Designing a minibinder against 5-carboxymethyl-2-hydroxymuconate isomerase

The target was 5-carboxymethyl-2-hydroxymuconate isomerase from Moraxella, and the sequence used may cover only one domain of it. The site was a helical face and its neighboring loops, with a mixture of hydrophobic, polar and charged side chains.

Target sequence: MPHLTLELSKNLKIADEADLLLKLNTALFESGQFAQSKDIKSRVYHATDSLIGLGFDDGEHFVVAHLAIIAGRSDEIKADLVGRVMSVLQSEIGKSYKNVQYAVNLTELSSVYQKAIV

Starting binder, 92 residues: GLLSKRERRQADAAYRGLAAIILNNPDATVEELRERYRQAGFDPIFEAAAERLIEDAVAWLRERGLNRRDLSDAERDEVIRYMAERFPELLA

Here is the predicted structure of the unmutated complex.
């Protein structure tokens, strides 16, 4: 059930996106919050166009991560999950880019959220 | 190679996930840890090595008189380092 979405500013290129997503899923699994690794689903979206602030500086970048989980966990657990995502993003993207703004947002899924395997 | 580039990355994820299973379940028996590993849904090509690594990691801790419930940060790092070195050997 965890859904992780990355939104990358237009000029931020990741050499191996599959590897980044695997490291993010691994970090989430390591939290102990998700018994089945296959419930963790992640994807990357690249902005066709993007802007930071009021200027045009192609050397500035952002990454926004959205993590959606089933409701009911404590703030302490939610902060731990957010911190794990933030840490991987900074570690991996920081290898190739400076001047990156990182944000991780957490939302709780609706009580009527459904999943099926057919 | 025996493992593709993707499979080698998955092996890294597998031993890290396995280490988390072992350390987050300090009272679990070897068989309970194996079941949790199977439930976790890693690639089946790692299953035999993972089952052996569970035995080896639990034995490694027992031989050192370490209790999974009470590991220091340094001791936690040591067993994870042991597992990181051992898992490739079991895959070979």
């Amino acid at each position: 059930m965890p859904h992780l979405t990355l939104e990358l500013s237009k000029n931020l290129k990741i050499a191996d996106e599959a590897d980044l997503l695997l490291k993010l899923n691994t970090a989430l699994f390591e939290s102990g919050q998700f018994a089945q690794s296959k419930d963790i689903k992640s994807r990357v979206y690249h902005a066709t166009d993007s802007l930071i602030g009021l200027g045009f500086d192609d050397g500035e970048h952002f990454v926004v991560a959205h993590l959606a989980i089933i409701a009911g966990r404590s703030d302490e657990i939610k902060a731990d999950l957010v911190g794990r995502v933030m840490s991987v993003l900074q570690s991996e993207i920081g290898k190739s880019y400076k001047n990156v703004q990182y944000a991780v947002n957490l939302t709780e899924l609706s009580s009527v959220y459904q999943k099926a395997i057919v | 190679g025996l493992l593709s580039k993707r499979e080698r990355r998955q092996a890294d994820a597998a031993y890290r996930g396995l280490a988390a299973i072992i350390l987050n379940n300090p009272d679990a028996t070897v068989e309970e840890l194996r079941e949790r590993y199977r439930q976790a849904g890693f690639d089946p090509i790692f299953e035999a090595a993972a089952e052996r690594l569970i035995e080896d990691a639990v034995a490694w801790l027992r031989e050192r008189g370490l209790n999974r419930r009470d590991l220091s940060d340094a001791e936690r790092d040591e067993v994870i380092r042991y597992m990181a070195e051992r898992f490739p050997e079991l895959l070979a």

The starting binder's first helix ran along the site, with Arg9 forming salt bridges to target Asp16 and Asp19, and Ala13, Arg16 and Ala20 lying against target Leu22, Thr26 and Glu30. Binder Ile21, Ala40 and Phe42 gathered around target Phe29, and Ala40 also hydrogen-bonded to target Ser37.

All structures and binding outcomes here were computed, and none was measured. Each variant was built on and compared with the reference, the best design up to that point. Every edit was in the binder.

Gly17→Ala was predicted to be tolerated, with no clear change. The added methyl group in the first helix turned a grazing contact with target Phe29 into proper packing, but binder Phe42 lost its contact with the same ring. One contact may simply have replaced another, and Gly17 was retained.

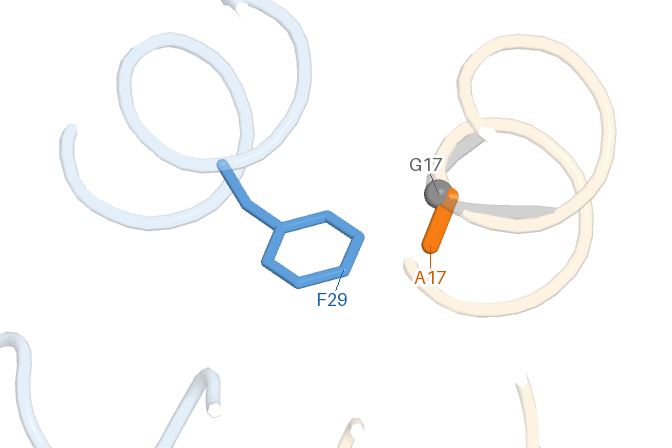
Gly17→Ala beside target Phe29, with the old side chain in gray, the new one in orange and target residues in blue. These views use one predicted model apiece and draw its polar contacts as dashes; the text counts only contacts that most of the models share.

Arg9→Pro, Ala13→Ser and Asn24→Glu together gave a large predicted loss. The variant could not be placed reliably on the target. Proline cannot replace the salt bridges to target Asp16 and Asp19 and tends to disrupt helices, serine is more polar than the alanine facing target Leu22, and glutamate brought negative charge near target Glu30. Any of these could have contributed.

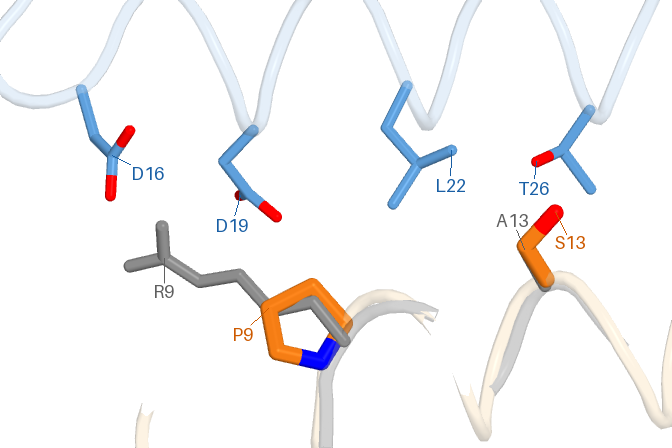
Ala13→Ser and Arg9→Pro, overlaid on the earlier pose, with target Asp16, Asp19, Leu22 and Thr26.

With Gln39→Arg, Gly41→Asp and Phe46→Pro, the modelled interaction became much stronger. Arg39, in the second helix, packed against target Ala35, which glutamine had only brushed. In the following loop, Gly41 had hardly reached the target, whereas Asp41 hydrogen-bonded to the backbone of target Ser37 and formed a salt bridge with target Lys38. Binder Asp43 also paired with that lysine, and Phe42 gained contact with target Ser37. Position 46 made no lasting contact before or after. An acidic loop meeting a lysine is a plausible explanation, although no edit was tested alone. All three were carried into the new reference.

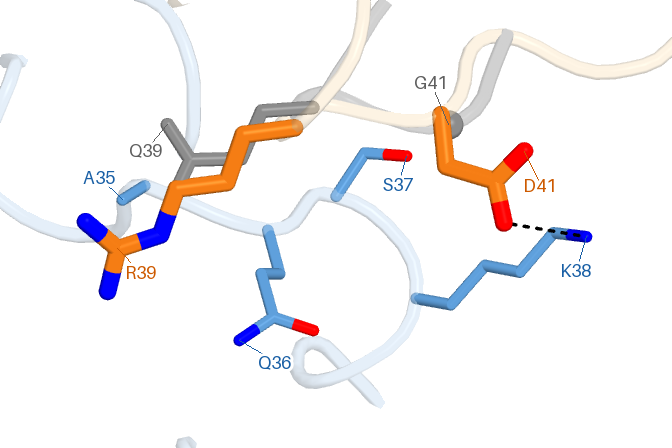
Gly41→Asp and Gln39→Arg with target Ala35, Gln36, Ser37 and Lys38.

The combination of Ala13→Val, Arg68→Leu and Asp73→Ala was expected to reduce affinity sharply. Valine touched target Leu22 and Thr26, where alanine in this reference touched only Leu22, while binder Asp43 stopped packing on target Lys38. Positions 68, in a loop, and 73, in the fourth helix, had no steady contact with the target. This variant alone could not show which edit was responsible.

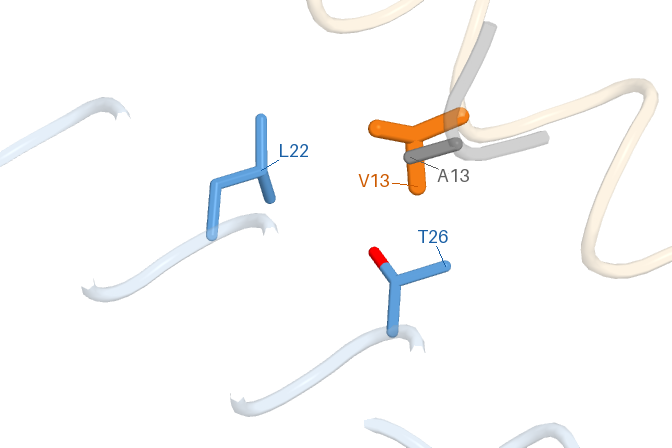
Ala13→Val with target Leu22 and Thr26.

Pro44→Gly was predicted to be advantageous, and this variant became the reference. Neither residue at this loop position made steady contact with the target, and binder Asp43 ceased to pack on target Lys38, so the contacts did not explain the gain. A more flexible backbone may have let the neighboring loop residues settle more comfortably.

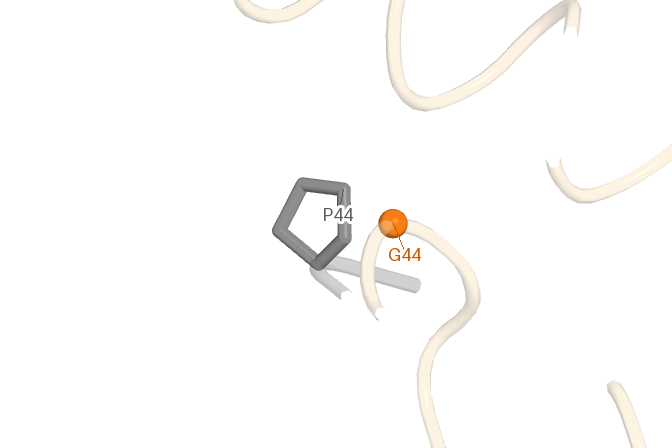
Pro44→Gly, with the old binder overlaid on the new pose and no target residue close enough to draw.

Ala13→Val on its own produced a large predicted loss. Both alanine and valine packed against target Leu22 and Thr26, so the larger side chain found no new partner. Valine branches close to the backbone and is less suited to a helix, and it may have fitted awkwardly where the two helices met. This edit could also account for the earlier loss in the variant containing it.

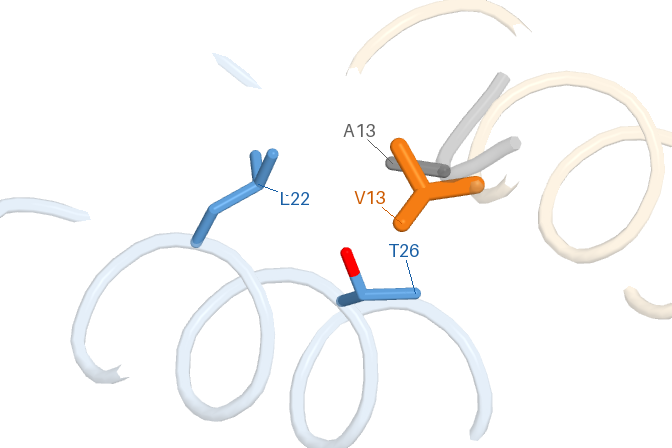
Ala13→Val as a single edit, beside target Leu22 and Thr26.

The modelled interaction weakened with Arg52→Leu, Trp60→Tyr and Arg68→Leu. These positions, in the third helix and a subsequent loop, had no persistent target contacts in either design. Any effect was presumably indirect, perhaps through the binder's fold or its reduced positive charge.

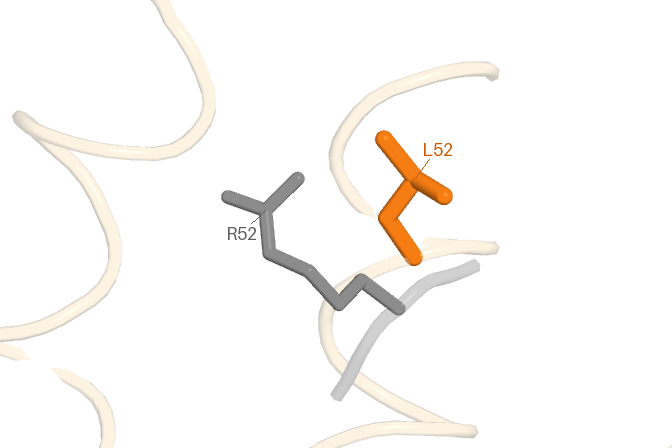
Arg52→Leu, with no target residue near enough to be drawn.

Arg9→His, Ile21→Arg and Arg39→Ile were together predicted to be highly damaging, and no dependable binding pose emerged. Histidine is shorter than arginine and mostly uncharged, making it a poor partner for target Asp16 and Asp19. Arg21 put a charge where isoleucine had covered target Phe29, and Ile39 replaced the side chain resting on target Ala35. Their separate costs remained unknown.

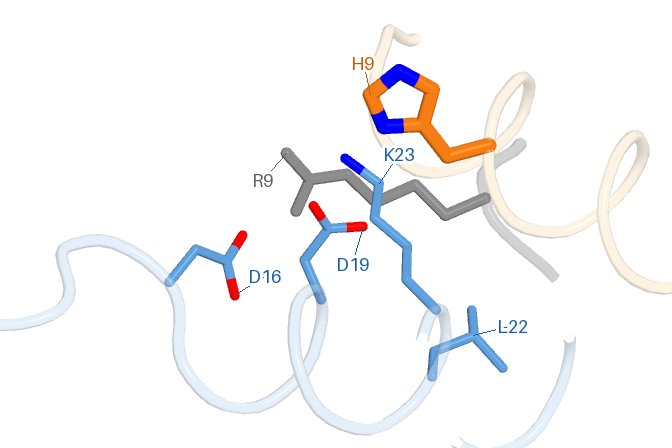
Arg9→His, superimposed on the earlier pose, with target Asp16, Asp19, Leu22 and Lys23.

Asp12→Glu left predicted binding essentially unchanged. Although it lay in the first helix, neither side chain engaged the target consistently, and the edit preserved the charge. The reference kept Asp12.

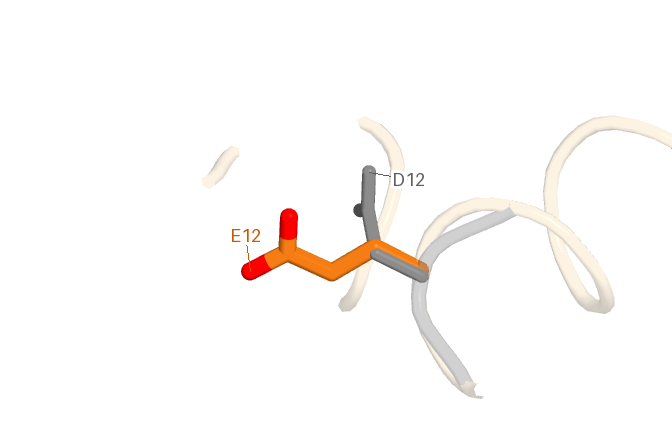
Asp12→Glu, with no target residue within drawing range.

A large predicted loss followed Gln10→Met, Arg16→Val and Asn24→Thr, and the binder's position became uncertain. In the reference, Gln10 only skimmed target Leu22, but Arg16 packed on target Thr26 and formed a salt bridge with target Glu30, while Asn24 hydrogen-bonded to that glutamate's backbone. Valine offered neither the reach nor the charge of arginine, and threonine may have been too short to preserve the hydrogen bond.

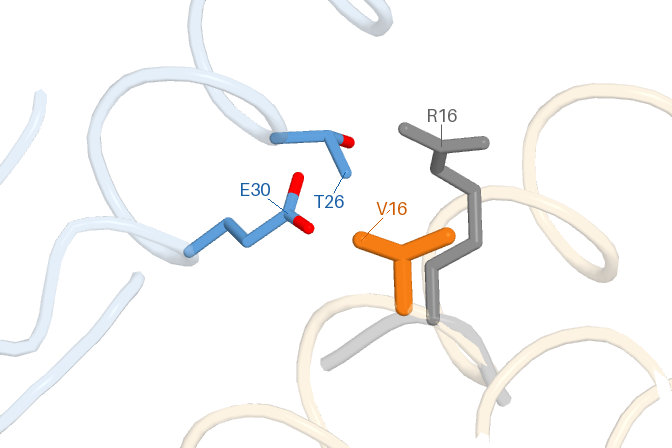
Arg16→Val with target Thr26 and Glu30.

Arg16→Met alone was expected to reduce affinity greatly, and it too left the binder without a reliable pose. Methionine is long and flexible enough to mimic much of arginine's stalk, but it cannot form a salt bridge with target Glu30. The result suggested that hydrophobic packing was insufficient here and that the charged tip mattered.

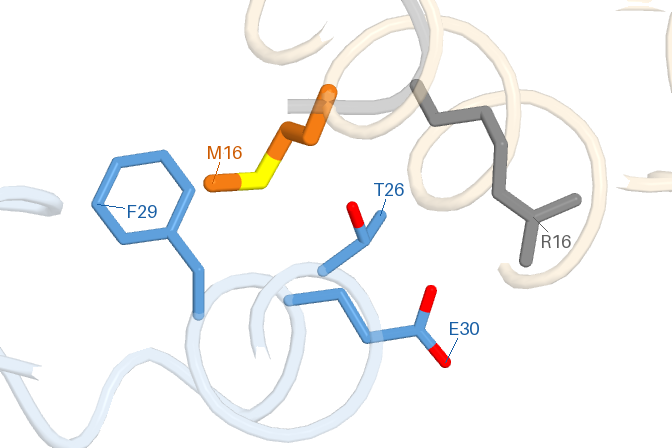
Arg16→Met with target Thr26, Phe29 and Glu30.

For Arg9→Glu, Asn24→Asp and Ala40→Ile, the predicted loss was again large, with no trustworthy placement on the target. Glu9 reversed the charge facing target Asp16 and Asp19, and Asp24 lacked the amide hydrogen-bond donor that asparagine could offer the backbone of target Glu30. Ala40 had sat against target Phe29 while making backbone hydrogen bonds with target Ala35 and Ser37, a close approach that isoleucine might obstruct. Each edit had a plausible cost, but none was isolated.

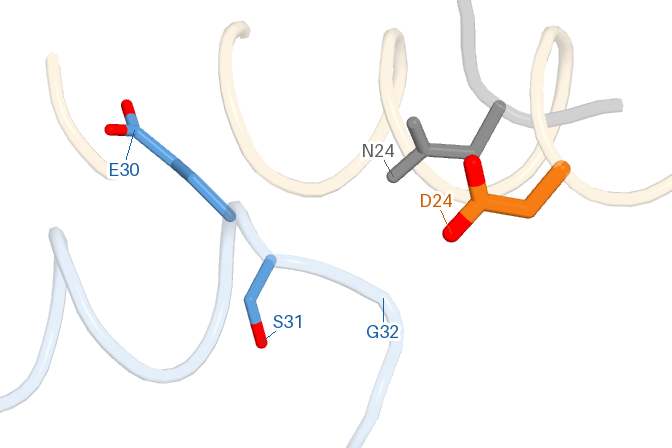
Asn24→Asp, laid onto the earlier pose, with target Glu30, Ser31 and Gly32.

Arg9→Ile, Ala20→Ser and Asp41→Ser made the modelled interaction weaker. Ile9 still packed on target Asp19, but the salt bridges to the aspartates were gone. Ser41 preserved the hydrogen bond to target Ser37 and lost contact with target Lys38, while Ser20 touched target Glu30 as alanine had. The binder could evidently hold a pose without these charge pairs, though their removal probably contributed to the loss.

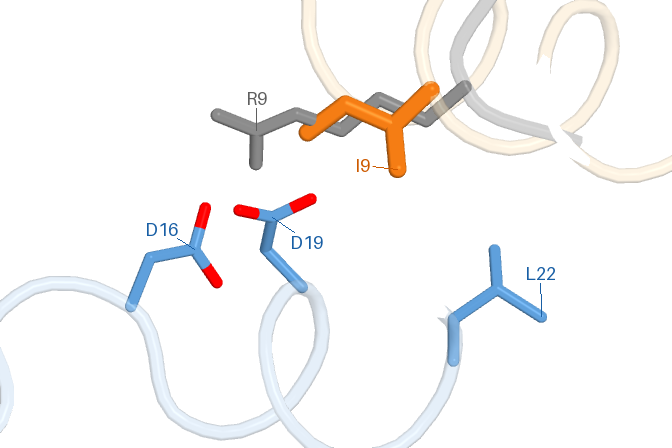
Arg9→Ile with target Asp16, Asp19 and Leu22.

Ala13→Val, Ala40→Ile and Asp41→Gly were predicted to be severely damaging as a set, and the binding pose was poorly defined. Two closely packed alanines became branched residues, and the acidic partner of target Lys38 was removed. Since Val13 had been costly by itself, this variant said little about the other edits.

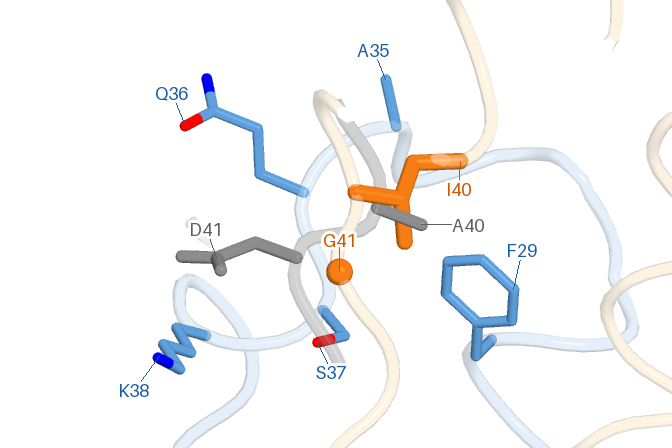
Ala40→Ile and Asp41→Gly, overlaid on the earlier pose, with target Phe29, Ala35, Gln36, Ser37 and Lys38.

With Arg16→Asn, the modelled interaction became far weaker. The short, neutral side chain scarcely reached target Thr26 and Glu30, the salt bridge disappeared, and the binder shifted on the target. Taken with the methionine result, this suggested that the position needed length and positive charge together.

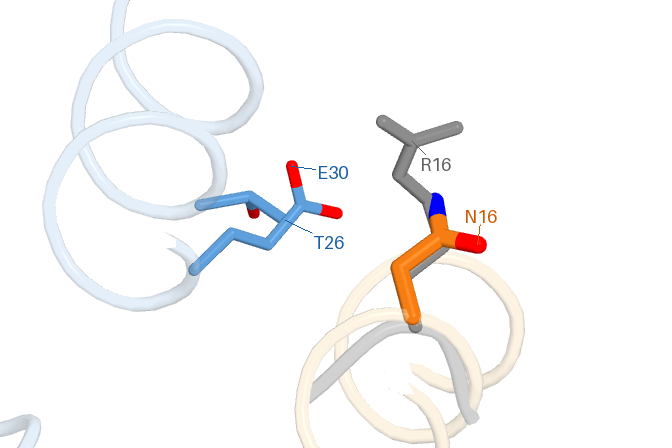
Arg16→Asn with target Thr26 and Glu30.

Gln10→Met, Ala13→His and Asp41→Gln resulted in a predicted loss. Met10 packed on target Leu22, and His13 kept alanine's contacts while reaching target Lys23 and hydrogen-bonding to target Thr26. Gln41 still contacted target Ser37 and Lys38 but could not form the salt bridge. The added contacts may not have repaid that missing charge pair, or may have carried strain of their own. The loss was milder than with Val13, so size alone seemed not to explain the preferences at position 13.

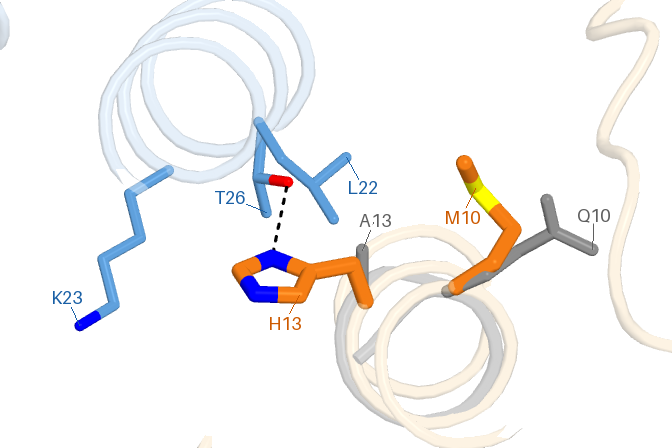
Ala13→His and Gln10→Met with target Leu22, Lys23 and Thr26.

The best design overall was the Pro44→Gly variant, which also carried Gln39→Arg, Gly41→Asp and Phe46→Pro. Its interface was modelled with confidence, and it was expected to have much higher affinity than the starting binder.

Final sequence: GLLSKRERRQADAAYRGLAAIILNNPDATVEELRERYRRADFDGIPEAAAERLIEDAVAWLRERGLNRRDLSDAERDEVIRYMAERFPELLA

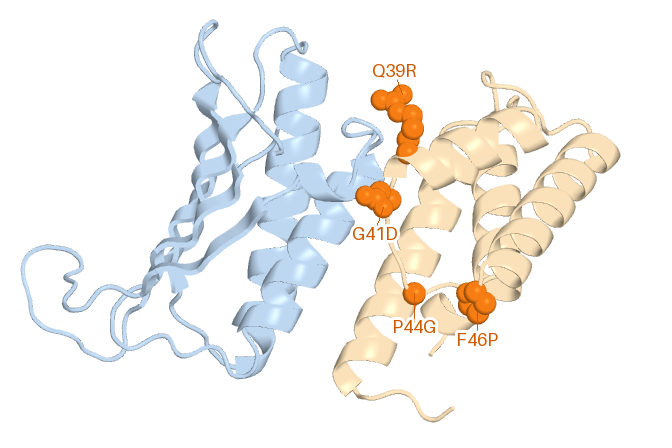
The final complex, with the target in pale blue, the binder in pale orange and side chains that differ from the start as orange spheres.

The predictions favored a binder that matched the target's charges around a closely fitted hydrophobic patch. On the first helix, the clearest preferences were for Arg16, reaching across target Thr26 to Glu30, and for Ala13 over valine against target Leu22 and Thr26. Evidence from combined edits also supported Arg9 opposite target Asp16 and Asp19, and an amide at position 24 for the backbone of target Glu30. Hydrophobic Ile21, Ala40 and Phe42 covered target Phe29, with the small Ala40 lying close enough for backbone hydrogen bonds.

Further along, the favored design had Arg39 against target Ala35, an acidic residue at position 41 facing target Lys38, and glycine at position 44. The predictions argued against neutral replacements for Arg16 and valine at position 13 and, less directly, against removing the other salt bridges, enlarging Ala40 or placing a charge beside target Phe29. Extra contacts alone did not ensure a predicted gain.